# Mutating a nanobody against an actinomycete kinase

The surface this nanobody covers is mostly helical, with small glycine and alanine residues set among larger hydrophobic side chains and a glutamate. Beside it runs a loop carrying an arginine and a tyrosine. The target is a serine/threonine protein kinase from Actinomycetes, possibly just one domain of it.

Target sequence: MADAACPGCGLALPATPGAPAREGYRSSPECAALLGEVVAFGMAHPVELARWHQTTTDAYLLQHVSADTKPIAMCFALNTLYLVLERGWTGLEGRAAHGHLANTVPRDEWLRFDVPASVGDVTVLEPALASSPEEQAAAVERWGRSVWAAWSHVHDDVRAMTDRQLGGWRP

Starting nanobody: QVQLVESGGGLVQAGGSLRLSCAASGSDYGIVVSGWYRQAPGKQRELVAAILLNGKTNYADSVKGRFTLSRDNAKNTVYLQMNSLKPEDTAVYYCNVFDDEFYWGQGTQVTVSS

No experiment stands behind the structures or outcomes here; all are computed predictions. Each trial mutates the best design so far and is compared with it. Residues are numbered sequentially along each chain, not by an antibody scheme.

1. What do L52I and E101L do together? In the binder's CDR2, Leu52 rests on the target's Gly36, Glu37 and Ala40, while Glu101 in CDR3 only grazes the target's Arg95. The modelled interface comes out about the same, and the starting design stays. Ile52 no longer reaches Ala40, and Leu101 remains marginal. The salt bridge to the target's Arg22 passes from the binder's Asp99 to Asp100, so gains and losses may cancel.

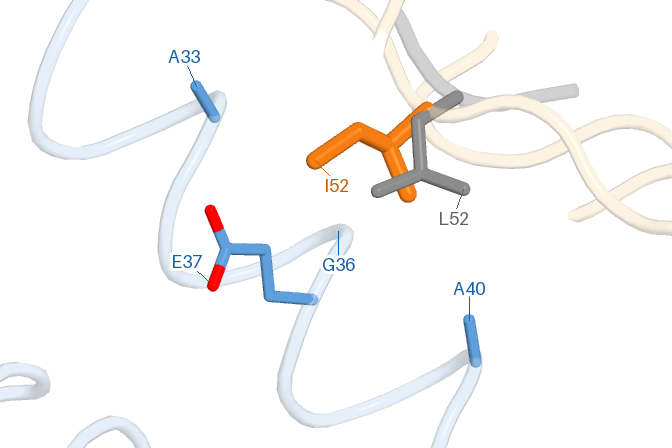
L52I beside the target's Gly36, Glu37 and Ala40, with the old side chain gray, the new one orange and target residues blue. Throughout, dashed lines are the polar contacts of just the one model drawn; a bond that most other predictions lack is treated as absent in the text.

2. How does V32M fare in CDR1? The binder's Val32 lies against the target's Arg22 and Leu35, where loop meets helix. The predicted effect is neutral, so valine stays. Methionine keeps Arg22 but exchanges Leu35 for the target's Ala32, apparently an even trade.

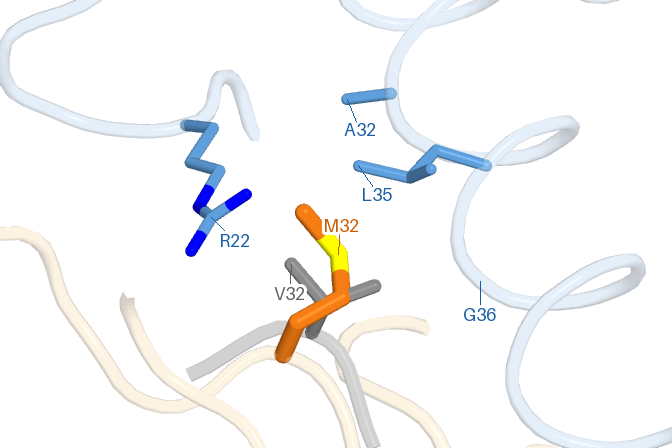
V32M among the target's Arg22, Ala32, Leu35 and Gly36.

3. What about V32L together with F98Y? The binder's Val32 touches the target's Arg22 and Leu35, and Phe98 in CDR3 sits on the target's Val39. The modelled interface improves, and both mutations are carried forward. Leu32 keeps valine's partners and adds the target's Ala32 and Gly36, while Tyr98 holds Val39 and hydrogen bonds to the target's Thr57. Fuller packing, the new hydroxyl or both may outweigh the loss of CDR1's backbone hydrogen bonds to Arg22.

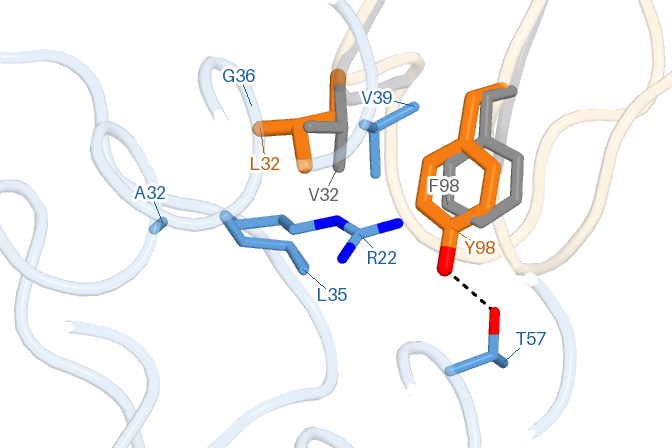
V32L and F98Y with the target's Arg22, Ala32, Leu35, Gly36, Val39 and Thr57.

4. What does N96Y do at the base of CDR3? The binder's Asn96 hardly reaches the target's Met43. Little changes in the modelled interface, and the mutation is dropped. Tyrosine does lean on Met43, but the binder's Val33 loses that same contact and Asp99 loses its salt bridge to the target's Arg22. The ring seems to replace existing packing without adding to it.

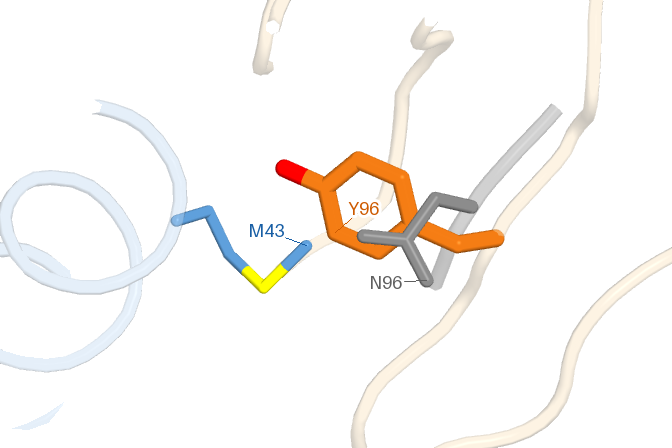
N96Y next to the target's Met43.

5. How does one extra carbon, V33L, affect CDR1? The binder's Val33 sits on the target's helix at Gly36, Val39 and Met43. The predicted effect is negative, so valine remains. Leucine touches Val39 and Ala40 but leaves Gly36 and Met43, and the binder's Leu47 also slips off Met43. A compact side chain probably fits this spot more closely.

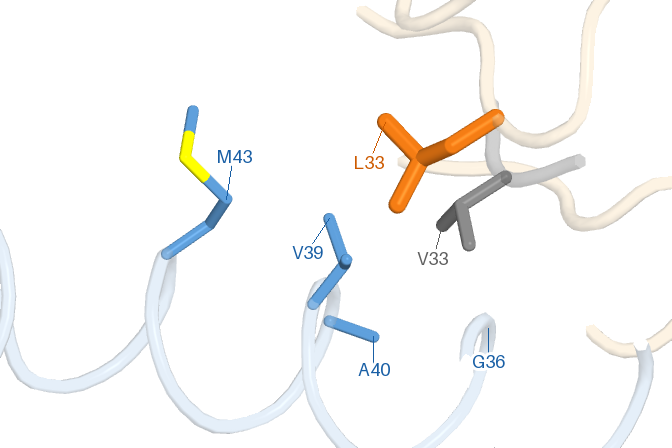
V33L against the target's Gly36, Val39, Ala40 and Met43.

6. What happens when K56F exchanges a charge for a ring? Lys56, in the binder's CDR2, forms a salt bridge with the target's Glu37. The modelled interface deteriorates, and lysine is retained. Phenylalanine finds no lasting partner, so the likely cost is a charge pair given up with no packing in return.

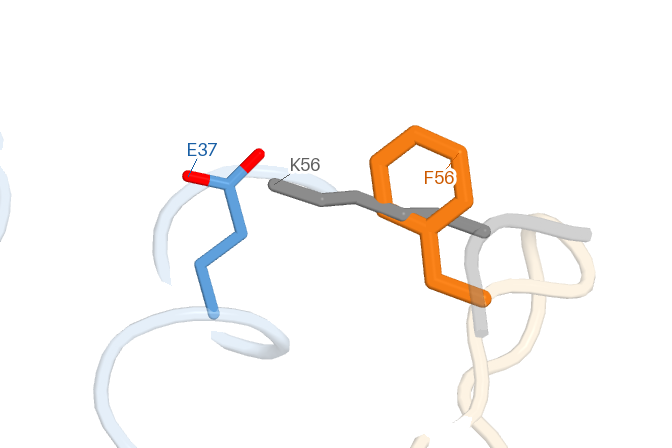
K56F near the target's Glu37.

7. What comes of N58Y, further along CDR2? The binder's Asn58 just brushes the target's Ala40. Here the predicted effect is positive, and Tyr58 joins the best design so far. Its ring settles onto Ala40, and elsewhere the binder's Glu101 comes against the target's Arg95. Alanine leaves room on a helix surface, which a broad ring plausibly covers better than a short polar amide.

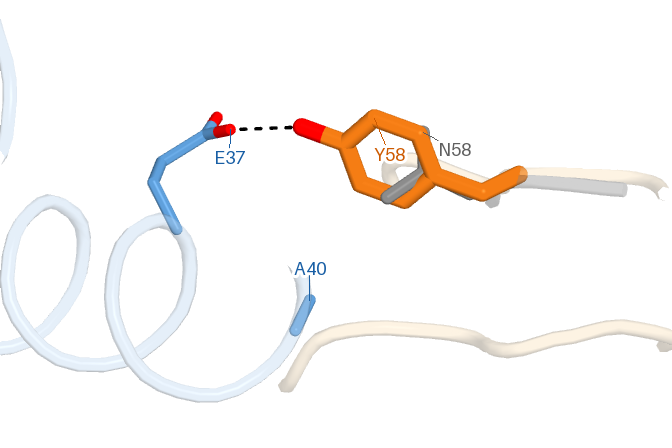
N58Y with the target's Glu37 and Ala40.

8. How does N96Y behave with Tyr58 in place? The binder's Asn96 still has only a glancing contact with the target's Met43. This time the modelled interface deteriorates, and asparagine stays. Again tyrosine gains Met43 as the binder's Val33 loses it, and now Glu101 also leaves the target's Arg95. New contacts appear elsewhere, so the contacts do not clearly explain why the same mutation now costs something.

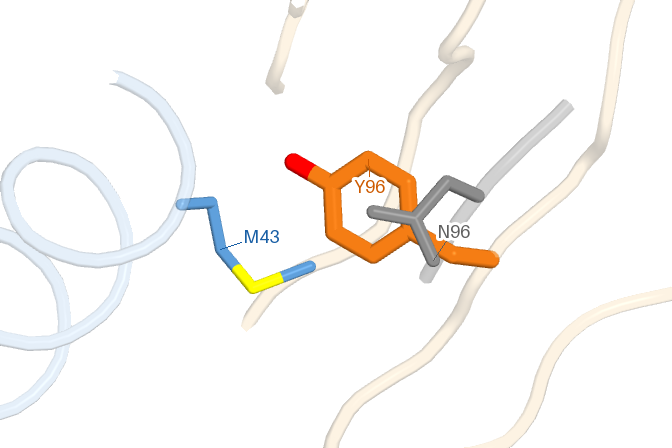
N96Y and the target's Met43, in the design carrying Tyr58.

9. What follows from shortening a polar side chain with N54S? Asn54, in the binder's CDR2, makes only faint contact with the target's Ala33. The modelled interface improves, and serine is adopted. Ser54 has no steady partner itself, but the binder's Val33 and Leu52 now meet the target's Ala40, and Tyr29 regains its backbone hydrogen bond to the target's Arg22. The benefit looks indirect, perhaps from a slightly different seating of the loops.

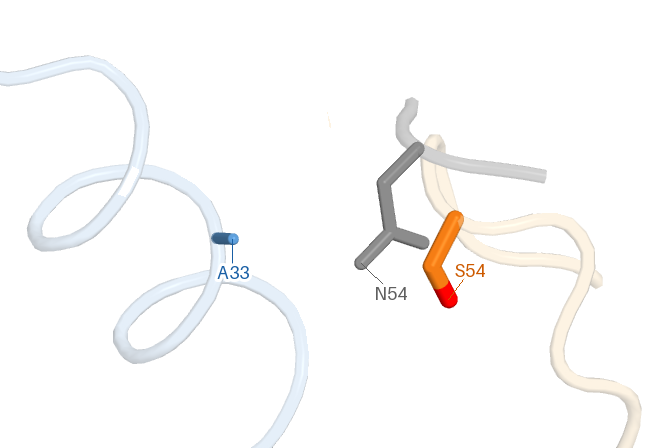
N54S near the target's Ala33.

10. How does the helix respond to a charge, V33D? The binder's Val33 now touches the target's Gly36, Val39, Ala40 and Met43. The predicted effect is strongly negative, and the mutation is discarded. Aspartate hydrogen bonds to the backbone of Ala40 but loses Met43, and the binder's Tyr29 loses its bond to the target's Arg22. Burying a carboxylate in this nonpolar patch probably costs far more than a hydrogen bond repays.

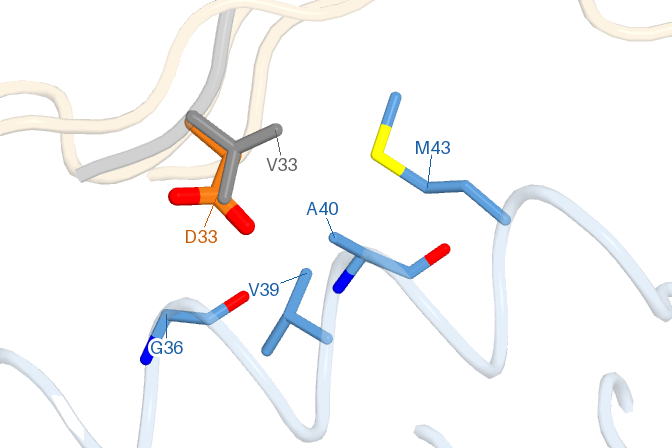
V33D facing the target's Gly36, Val39, Ala40 and Met43.

11. What does E101S change in CDR3? By now the binder's Glu101 lies against the target's Arg95 and forms a salt bridge with it. The modelled interface deteriorates, so glutamate stays. Serine, short and uncharged, holds no stable contact. Losing the charge pair is the likely reason, and it would fit trial 1, where Glu101 had no such bridge and was replaced without evident cost.

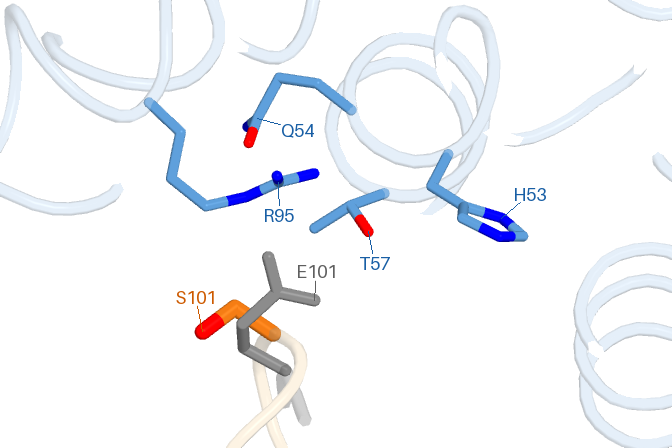
E101S with the target's His53, Gln54, Thr57 and Arg95.

12. What is the effect of removing a hydroxyl with Y29F? In the binder's CDR1, Tyr29 lies on the target's Gly24 and Tyr25 and makes a backbone hydrogen bond to Arg22. The modelled interface deteriorates sharply, and tyrosine is kept. Phenylalanine loses all of these and touches the target's Glu23 instead. The hydroxyl may help position the ring on this loop, though the contacts do not show how.

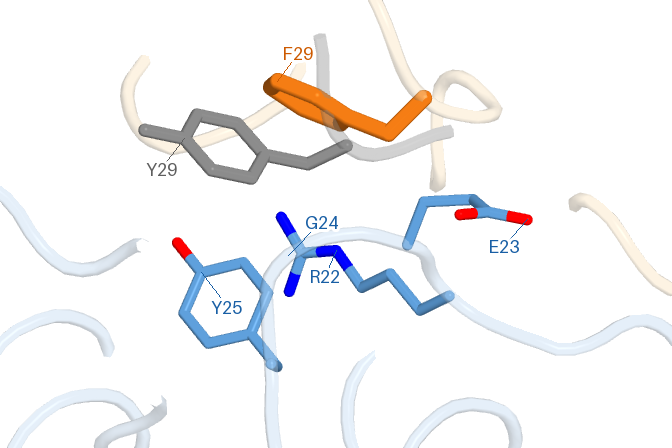
Y29F along the target's loop from Arg22 to Tyr25.

13. How do Y58E and D100F fare as a pair? The binder's Tyr58 covers the target's Ala40, while Asp100 in CDR3 skims the target's Arg22, Tyr25 and Thr57. The predicted effect is large and negative, and neither is kept. Glu58 has no steady contact. Phe100 reaches the target's Leu35, Thr57 and Tyr60, but the binder's Asp99 loses its hold on Arg22, and Tyr98 leaves the target's His53. Uncovering Ala40, disturbing CDR3 or both could be responsible.

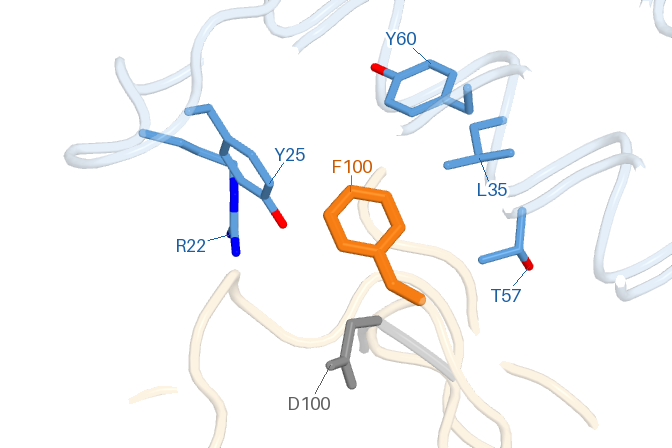
D100F among the target's Arg22, Tyr25, Leu35, Thr57 and Tyr60.

14. What happens when L32I moves a branch point? The binder's Leu32 nestles among the target's Arg22, Ala32, Leu35 and Gly36. The modelled interface deteriorates greatly, so leucine stays. Isoleucine misses Ala32, and the binder's neighbouring Val33 comes off the target's Ala40. Branching next to the backbone may suit this site less well, although such modest contact changes only partly explain so large a drop.

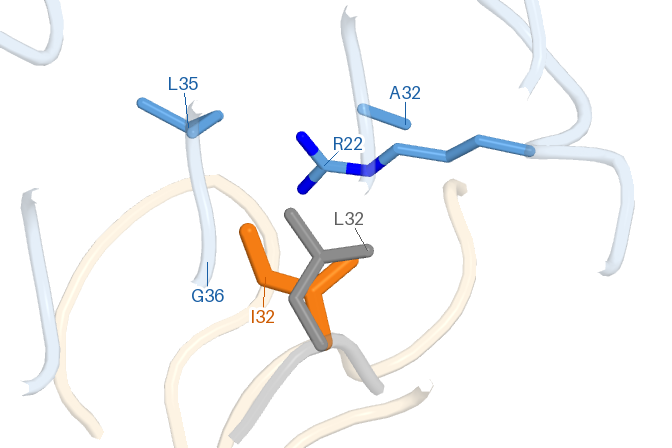
L32I with the target's Arg22, Ala32, Leu35 and Gly36.

15. What does trimming CDR2 with L52A do? The binder's Leu52 spans the target's Gly36, Glu37 and Ala40. The predicted effect is positive, and alanine is carried forward. Ala52 touches only Glu37, but the binder's Ser54 now hydrogen bonds to that glutamate and Tyr58 reaches the target's Phe41. Less bulk probably lets CDR2 settle closer, which the equally large isoleucine would not allow. The gain comes even as the binder's Tyr98 loses its bond to Thr57 and Asp99 its salt bridge to Arg22.

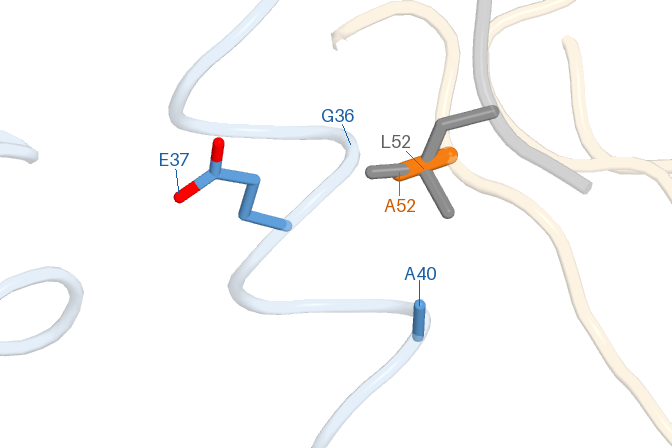
L52A beside the target's Gly36, Glu37 and Ala40.

16. What comes of replacing a CDR3 ring through F102T? The binder's Phe102 rests on the target's Val39, Met43 and His53. The modelled interface holds about level, and the best design so far keeps phenylalanine. Threonine retains only a slight touch on His53. The contacts do not explain why this costs so little, though other binder residues also cover all of these partners.

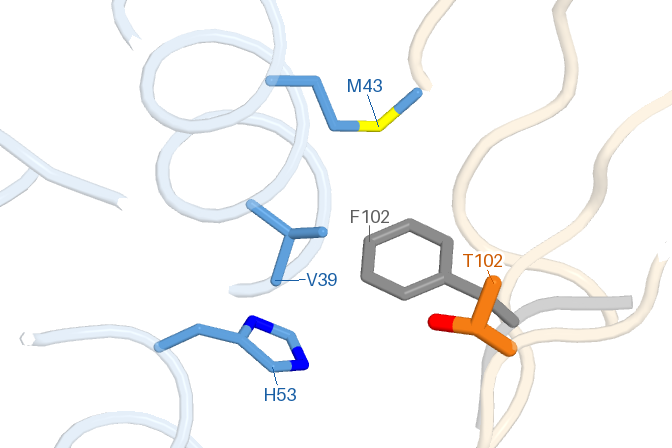
F102T with the target's Val39, Met43 and His53.

17. What if G30D and D99G add an aspartate to CDR1 and take one from CDR3? The binder's Gly30 scarcely meets the target's Arg22, while Asp99 makes a backbone hydrogen bond to it. The predicted effect is roughly nil, and the pair is left behind. Gly99 preserves that bond, which evidently needs no side chain here. Asp30 lies against Arg22 without forming a salt bridge, a gain perhaps offset as the binder's Tyr29 and Asp100 lose hydrogen bonds to the target's loop.

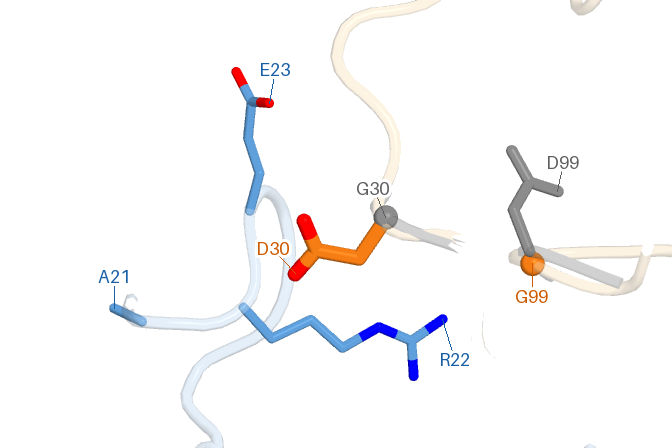
G30D and D99G near the target's Ala21, Arg22 and Glu23.

18. How does CDR1 respond to D28E with L32T? The binder's Asp28 is only just in reach of the target's Glu23, and Leu32 contacts the target's Arg22, Ala32 and Leu35. The modelled interface deteriorates by a wide margin, and both mutations are dropped. Glu28 has no settled partner, Thr32 keeps only Ala32, and the binder's Tyr29 comes away from the target's Gly24 and Tyr25. A short, polar residue at 32 is a plausible cause, but its effect cannot be separated from that of D28E.

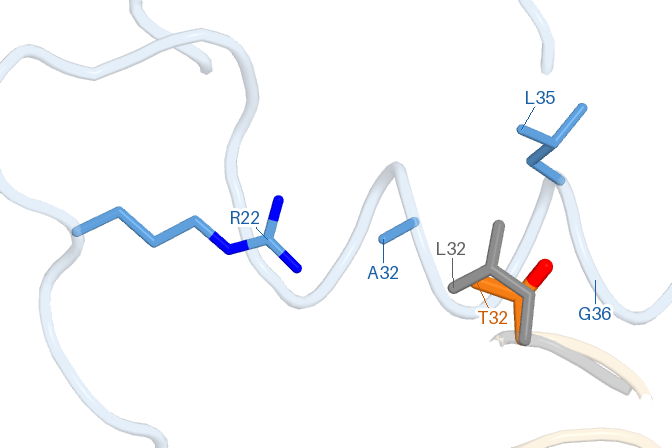
L32T with the target's Arg22, Ala32, Leu35 and Gly36.

The best design overall comes from trial 15 and carries V32L, L52A, N54S, N58Y and F98Y. Its interface is confidently predicted and far better than that of the starting model.

Final nanobody: QVQLVESGGGLVQAGGSLRLSCAASGSDYGILVSGWYRQAPGKQRELVAAIALSGKTYYADSVKGRFTLSRDNAKNTVYLQMNSLKPEDTAVYYCNVYDDEFYWGQGTQVTVSS

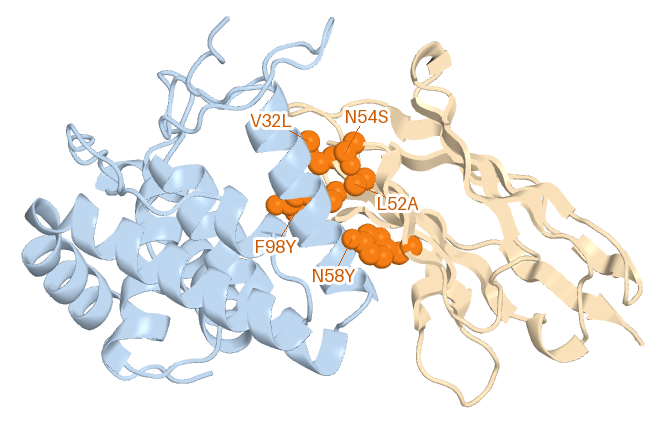
The whole final complex, with the target pale blue, the binder pale orange and side chains that differ from the start as orange spheres.

So what does this target want from a binder? The predictions favor a closely fitted CDR1: tyrosine at 29 against the target's loop from Arg22 to Tyr25, leucine at 32 between Arg22 and Leu35, and a compact, nonpolar valine at 33 on the helix from Gly36 to Met43. In CDR2, they favor small residues at 52 and 54 beside the target's Glu37, and a tyrosine at 58 over Ala40, Phe41 and Ala44.

The binder's framework residues Tyr37 and Leu47 add packing on the target's Met43. In CDR3, Tyr98 covers the target's Val39 and His53, while Asp99 and Asp100 hydrogen bond to its loop. The side chains at binder positions 99 and 102 appear more tolerant of change.

The models argue against phenylalanine at binder position 29, isoleucine at 32, extra length or a negative charge at 33, and tyrosine at 96. They also favor keeping Lys56 and Glu101, whose replacement was costly when they formed salt bridges, although neither is a steady contact in the final model.